Interviewer: The target is a BrnT family toxin from Alphaproteobacteria: MDIEFDPAKDVANVAKHGLSLADAAEFDLSTAVVLVDDRFDYRETRYRAFGLVGGEARCLVFAVRGATIRAISYRRAHRKEIRRHGL

The starting binder is a nanobody, numbered sequentially along its chain: QVQLVESGGGLVQAGGSLRLSCAASGFTFGNRIFHWYRQAPGKEREWVAAIIDGNSVTHYADSVKGRFTISRDNAKNTVYLQMNSLKPEDTAVYYCNVVVFGRGISSSEYWGQGTQVTVSA

Backbone model:
């Protein structure tokens, strides 16, 4: 199982959200609420996952290529999202 | 071994309707998201629609909204694409796809072989 990310996006994600894209490895996608990201790229489908990590609600945006997960953004979930997805 | 088998394609006149089926077989664990994609001659494959297995939430590409409906028969492991008001531009090979999300950061992706849809003017 592989996880990957753009190092430049990781630096930006840490600066903005205080979370590394590498920390996406802490997600369990089997128990997350996973949605298709409606703002799609013609070449790849993006997903948005909402789940708890250590009791805190998180939101991961990612793409899939075979067995590889490419993390795109990782942040704490907003209050509206927590309510909407039953977290 | 997951298998996806599409059916229901064919030749139809513009303005007509077709219903595609995607029969899934094999045993899969985890969250599942079913997609339809299509590929016209000389073009890249494009996403058409998605349905999330657990809660049946649907998503559509702008080009098909209001004309196409994705649905799932819970009892049969079958996903449908109802295509209405067909246009010649909808001519393509249509592919069923499923992404299965397992424990941790884990995914598997499976494709059908496709079914041809041809819409004549």
């Amino acid at each position: 199982m592989d996880i990957e990310f753009d190092p430049a996006k990781d630096v930006a994600n840490v600066a903005k959200h205080g979370l590394s894209l590498a920390d996406a490895a802490e997600f369990d996608l089997s128990t997350a609420v996973v949605l298709v990201d409606d703002r799609f790229d013609y070449r790849e489908t993006r997903y948005r996952a909402f789940g708890l990590v250590g009791g805190e609600a998180r939101c991961l945006v990612f793409a899939v290529r075979g067995a590889t997960i490419r993390a795109i953004s990782y942040r704490r979930a907003h209050r509206k999202e927590i309510r909407r997805h039953g977290l | 071994q997951v298998q996806l088998v599409e059916s229901g394609g064919g030749l139809v006149q513009a303005g007509g309707s077709l219903r595609l089926s995607c029969a899934a077989s094999g045993f899969t664990f985890g969250n599942r998201i079913f997609h339809w994609y299509r590929q016209a001659p000389g073009k890249e494959r494009e996403w058409v629609a998605a349905i999330i297995d657990g809660n049946s939430v649907t998503h559509y590409a702008d080009s098909v909204k209001g004309r196409f409906t994705i649905s799932r028969d819970n009892a049969k492991n079958t996903v449908y694409l109802q295509m209405n008001s067909l246009k010649p531009e909808d001519t393509a090979v249509y592919y069923c796809n499923v992404v299965v999300f397992g424990r941790g950061i884990s995914s598997s992706e499976y494709w059908g072989q496709g079914t041809q849809v041809t819409v004549s003017a």

Where do they meet?

Designer: The nanobody covers target strand residues including Val34, Leu35, Val36, Tyr47, Phe62 and Val64, along with the helix and loop stretch from Ala24 to Ala32. All three CDR loops and some of the framework take part. The structures and binding effects we discuss are all computed, not measured.

Interviewer: Each trial is compared with the baseline, the best design so far. What does I52T do?

Designer: It is computed to be favorable, and becomes the baseline. In CDR2, Ile52 lies against the target's Leu35, and the smaller, more polar threonine keeps that contact. The contacts alone don't explain the gain.

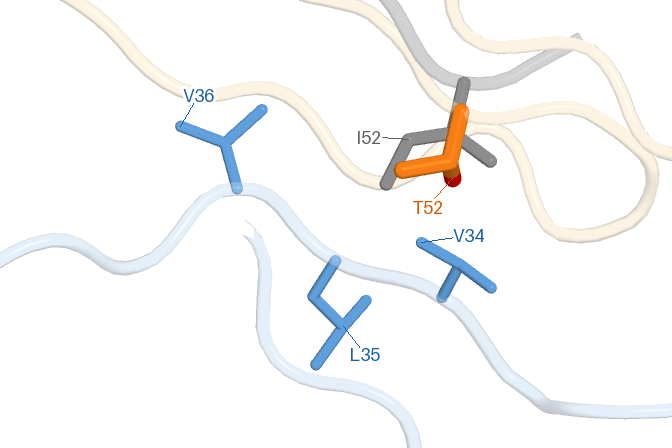
I52T beside target Val34, Leu35 and Val36, with the old side chain gray, the new one orange and target residues blue. Here and below, any dashes link polar atoms that lie close in one sampled model; the discussion ignores those that don't recur across predictions.

Interviewer: What about G102K, in CDR3?

Designer: Predicted binding is about the same, so Gly102 stays. Either residue makes a backbone-to-backbone hydrogen bond with target Ser30, which needs no particular side chain. Elsewhere, binder Ile33 gains contact with target Leu35, while a few contacts go, including binder Phe101's with target Val64.

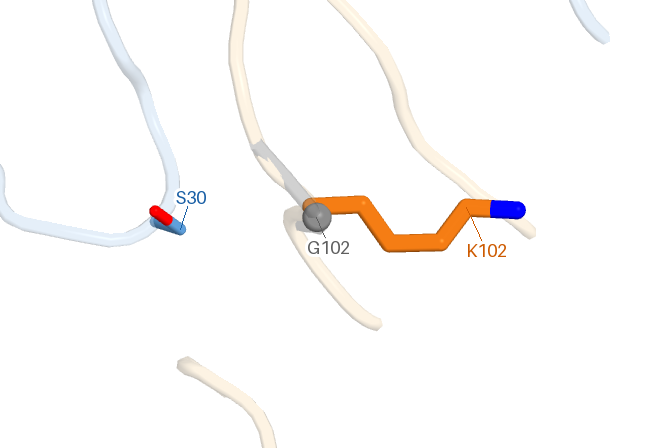
G102K beside target Ser30.

Interviewer: And G104I, in the same loop?

Designer: That design is far less likely to bind, by the model. Gly104's backbone hydrogen-bonds to the target's Asp28 and Leu29. Isoleucine loses both bonds and only grazes target Met1. Its side chain branches right next to the backbone, which may prevent the shape those bonds require.

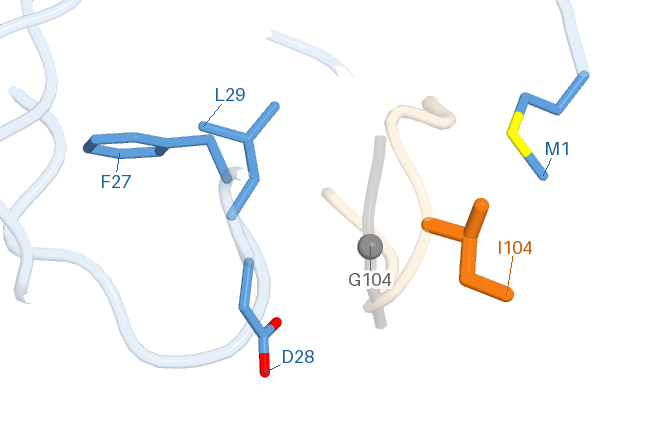
G104I with target Met1, Phe27, Asp28 and Leu29.

Interviewer: How does S107V fare?

Designer: It is predicted to bind more tightly, and joins I52T in the baseline. Ser107, in CDR3, only brushes the target, whereas valine settles against its Val64, Ala67 and Ile69. A nonpolar side chain probably suits that hydrophobic patch better, even though binder Ile105 gives up contact with target Ala24, Phe27 and Leu29.

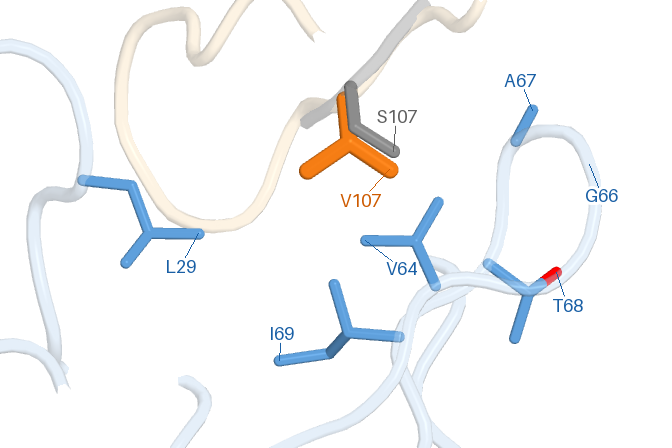
S107V near target Val64, Gly66, Ala67 and Ile69.

Interviewer: What happens with T52G?

Designer: The change is computed to be unfavorable, so threonine stays. Glycine has no side chain to reach target Leu35 and makes no lasting contact, and framework Trp47 loses touch with target Val36. Since threonine beats both isoleucine and glycine, a modest side chain seems to fit best.

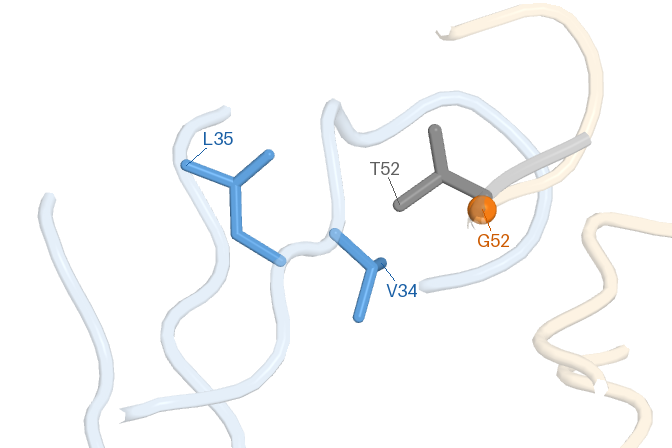
T52G beside target Val34 and Leu35.

Interviewer: And F101M?

Designer: It is predicted to bind much more weakly. Phe101, in CDR3, nestles among the target's Leu29, Val34, Tyr47 and Phe62. Methionine reaches the same residues, so the list of partners doesn't explain the drop. A flat, rigid ring may fill this partly aromatic pocket better than a flexible chain. The binder's Asn31 and Ile33 also lose contact with target Ser30 and Leu35, respectively.

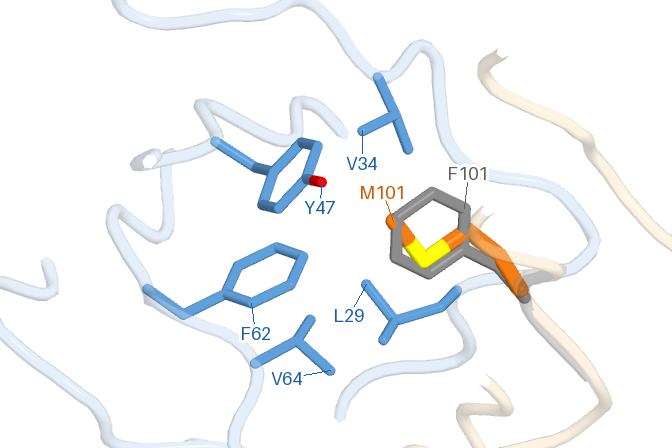
F101M among target Leu29, Val34, Tyr47, Phe62 and Val64.

Interviewer: In CDR1, what does N31Y do?

Designer: By the model, it makes the nanobody less likely to bind. Asn31 hydrogen-bonds to the target backbone at Leu29 and Ala32 and rests against Ser30. Tyrosine trades all that for contact with target Val34 and a hydrogen bond to its backbone. The short amide appears better matched to the exposed backbone here.

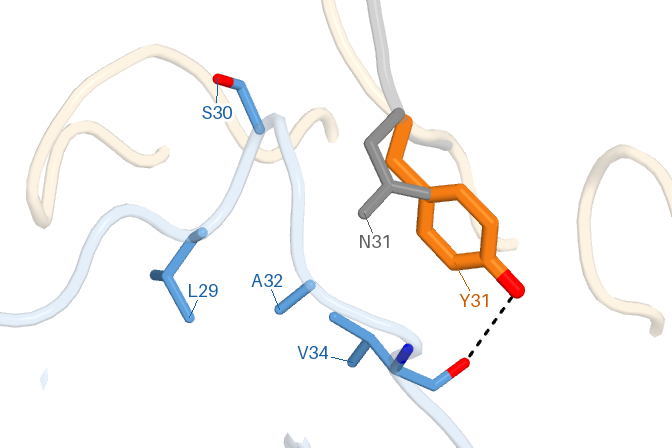
N31Y with target Leu29, Ser30, Ala32 and Val34.

Interviewer: What about F101V?

Designer: That is computed to be strongly unfavorable. Valine keeps target Leu29 but loses Val34, Tyr47 and Phe62, presumably because it is too short to span the pocket. Binder Asn31 also loses its hydrogen bond to target Leu29.

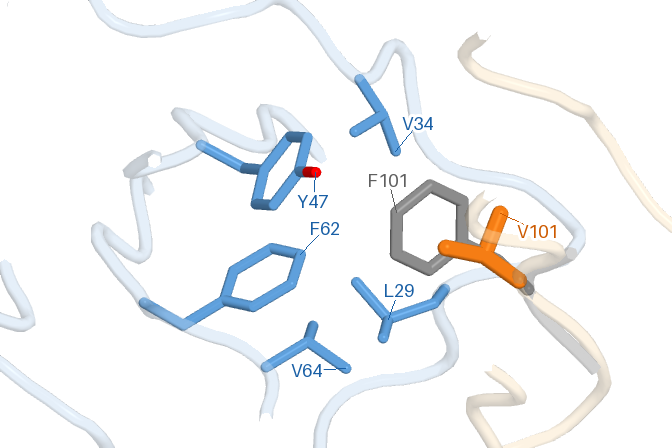
F101V among target Leu29, Val34, Tyr47, Phe62 and Val64.

Interviewer: How about G104P?

Designer: The model makes binding far less likely. Proline has no backbone NH to donate and restricts the loop's shape. The bonds to target Asp28 and Leu29 disappear, as does binder Gly102's bond to Ser30. The neighboring binder Arg103 gains a salt bridge with target Asp28 and a hydrogen bond to Ser30, apparently not enough to compensate.

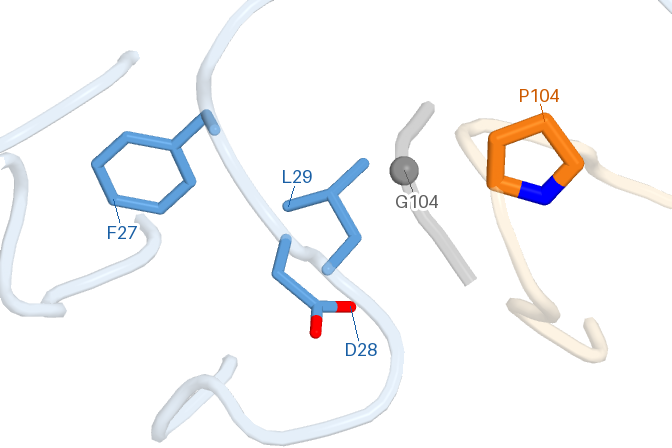
G104P beside target Phe27, Asp28 and Leu29.

Interviewer: And I33T?

Designer: It is computed to be roughly neutral, and the baseline keeps isoleucine. Ile33, in CDR1, touches the target's Val34, Leu35 and Tyr47, while threonine retains only Tyr47. That suggests the other two contacts add little at this position.

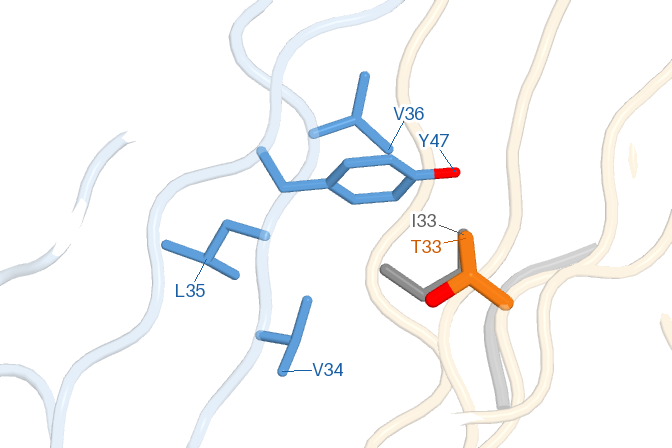
I33T with target Val34, Leu35, Val36 and Tyr47.

Interviewer: What does G104R do?

Designer: Predicted binding is essentially unchanged, so glycine stays. Arginine preserves the backbone bonds to target Asp28 and Leu29 and adds a hydrogen bond to the backbone of Ala25. So size alone doesn't seem to be the obstacle here. Unlike isoleucine or proline, arginine is slender and flexible near the backbone, which probably lets the loop keep its shape.

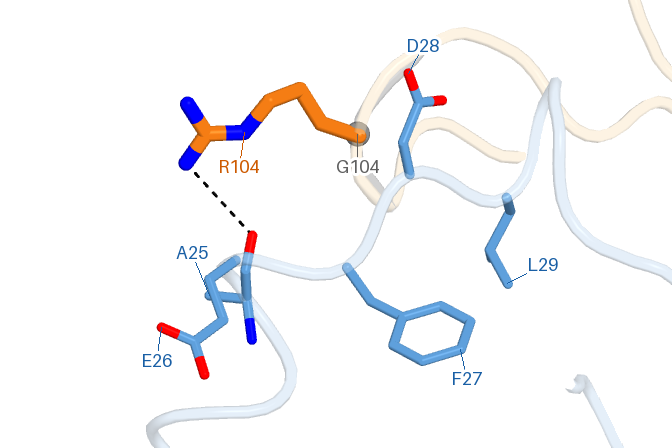
G104R beside target Ala25, Asp28 and Leu29.

Interviewer: And F101T?

Designer: Much weaker binding is predicted. Like valine, threonine keeps only target Leu29, and it brings a hydroxyl into hydrophobic surroundings. Binder Val99 picks up contact with target Tyr47, but that seems a poor substitute for the phenylalanine ring.

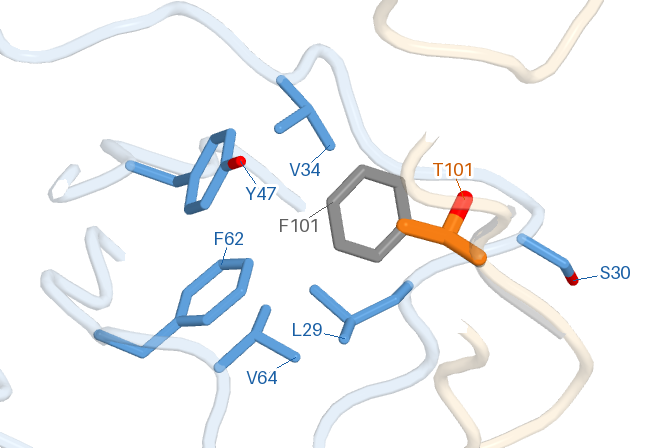
F101T among target Leu29, Val34, Tyr47 and Phe62.

Interviewer: How does V107L compare?

Designer: It is less likely to bind, by the model, so valine stays. Leucine still meets target Val64 and Ile69 but loses Ala67. Binder Ile105 regains the contacts it had alongside Ser107, while farther away, binder His59 loses its hydrogen bond to target Asp38, and His35 and Trp47 lose packing contacts. The longer side chain may shift how the whole nanobody sits.

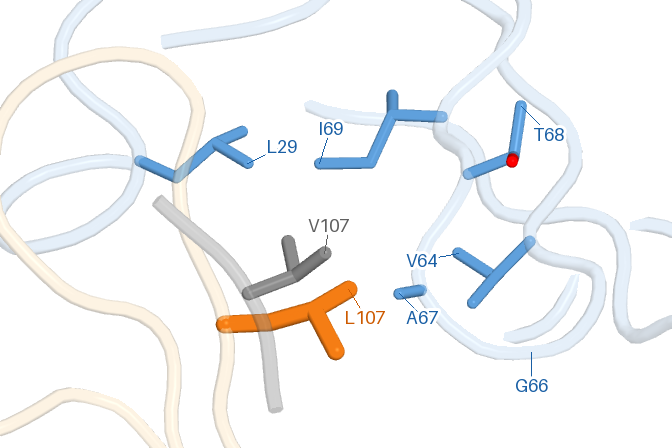
V107L near target Val64, Ala67 and Ile69.

Interviewer: What happens with I33Y?

Designer: This change is computed to be very unfavorable. Tyrosine touches target Val34 and hydrogen-bonds to its backbone, but gives up Leu35 and Tyr47. Binder Asn31 also loses its hold on target Leu29, Ser30 and Ala32. Since the smaller threonine is tolerated, the likely problem is a bulky ring displacing CDR1.

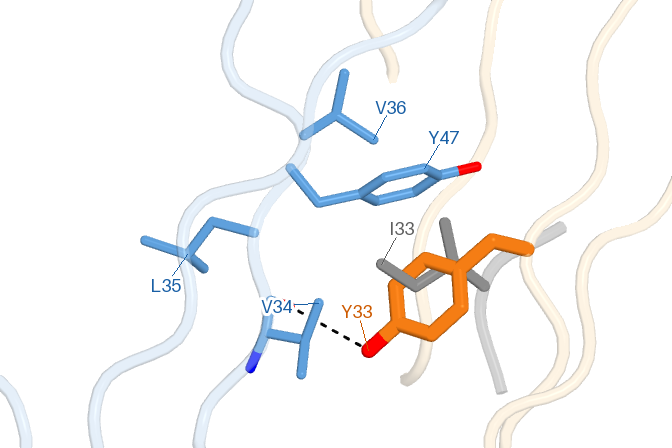
I33Y with target Val34, Leu35, Val36 and Tyr47.

Interviewer: And I105K?

Designer: The design is predicted to bind far more weakly. Ile105, in CDR3, fits against the target's Met1, Ile3, Ala25 and Ile69, and lysine keeps only Met1. A charge is probably unwelcome on this nonpolar surface. The loss spreads along the loop: Phe101 parts from target Tyr47, and Gly102 loses its bond to target Ser30.

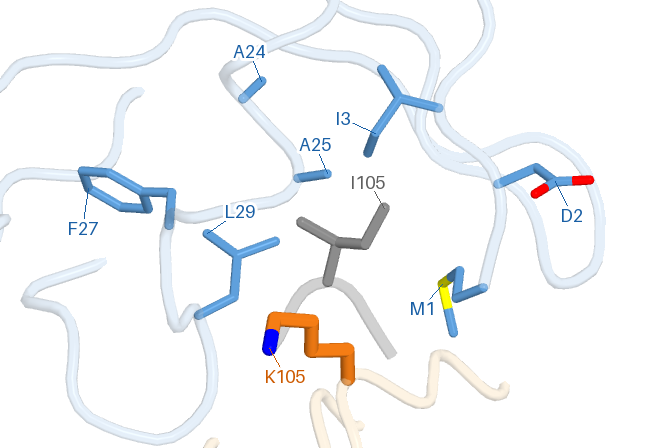
I105K near target Met1, Ile3 and Ala25.

Interviewer: What does G102K do now that the baseline has Val107?

Designer: Here it is computed to be favorable, and it is carried forward. Lysine keeps glycine's backbone bond to target Ser30, and binder Ile105 gains a backbone hydrogen bond to target Thr68. The lysine side chain has no clear partner, so the benefit may come through the loop's shape. The same change is neutral alongside Ser107, which suggests its effect depends on the rest of CDR3.

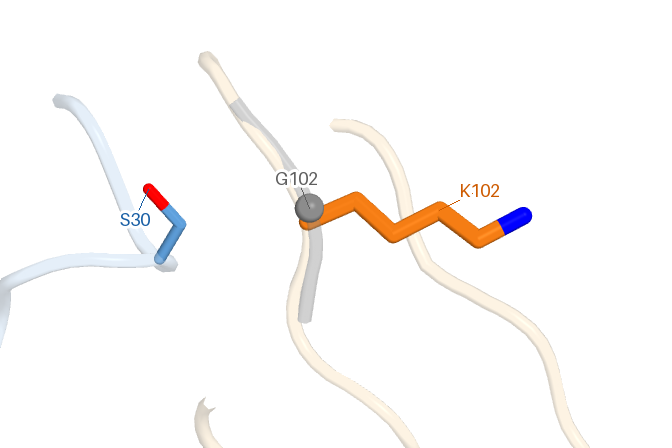
G102K beside target Ser30.

Interviewer: Which design comes out best overall?

Designer: The one combining I52T, S107V and G102K. By the model, it is far more likely to bind than the starting nanobody, and its interface is predicted with confidence.

Its sequence is: QVQLVESGGGLVQAGGSLRLSCAASGFTFGNRIFHWYRQAPGKEREWVAAITDGNSVTHYADSVKGRFTISRDNAKNTVYLQMNSLKPEDTAVYYCNVVVFKRGISVSEYWGQGTQVTVSA

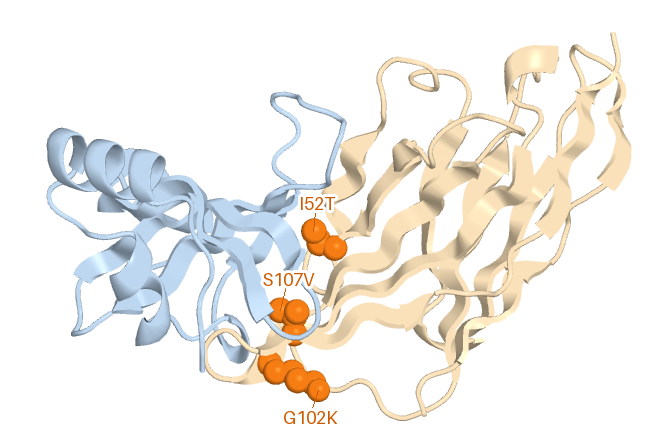
The whole final complex, with the target pale blue, the binder pale orange and side chains that differ from the start as orange spheres.

Interviewer: So what does this target want from a binder?

Designer: The predictions favor a CDR3 that combines hydrophobic fit with backbone hydrogen bonds. That means phenylalanine at 101 for the pocket around target Tyr47 and Phe62, isoleucine at 105 against target Ile3 and Ile69, and a compact valine at 107 by target Val64 and Ala67. Position 104 needs to keep its backbone bonds to target Asp28 and Leu29, as glycine and arginine do, and lysine at 102 is favored alongside Val107.

Outside CDR3, they favor asparagine at 31 to bond with the target backbone, isoleucine or threonine at 33, and threonine at 52. Binder His35, Tyr37 and His59 supply hydrogen bonds to target Tyr47, Thr45 and Asp38, though no trial changes them.

The choices to avoid, by the model, are tyrosine at 31 or 33, glycine at 52, smaller or more flexible replacements for Phe101, isoleucine or proline at 104, lysine at 105 and leucine at 107.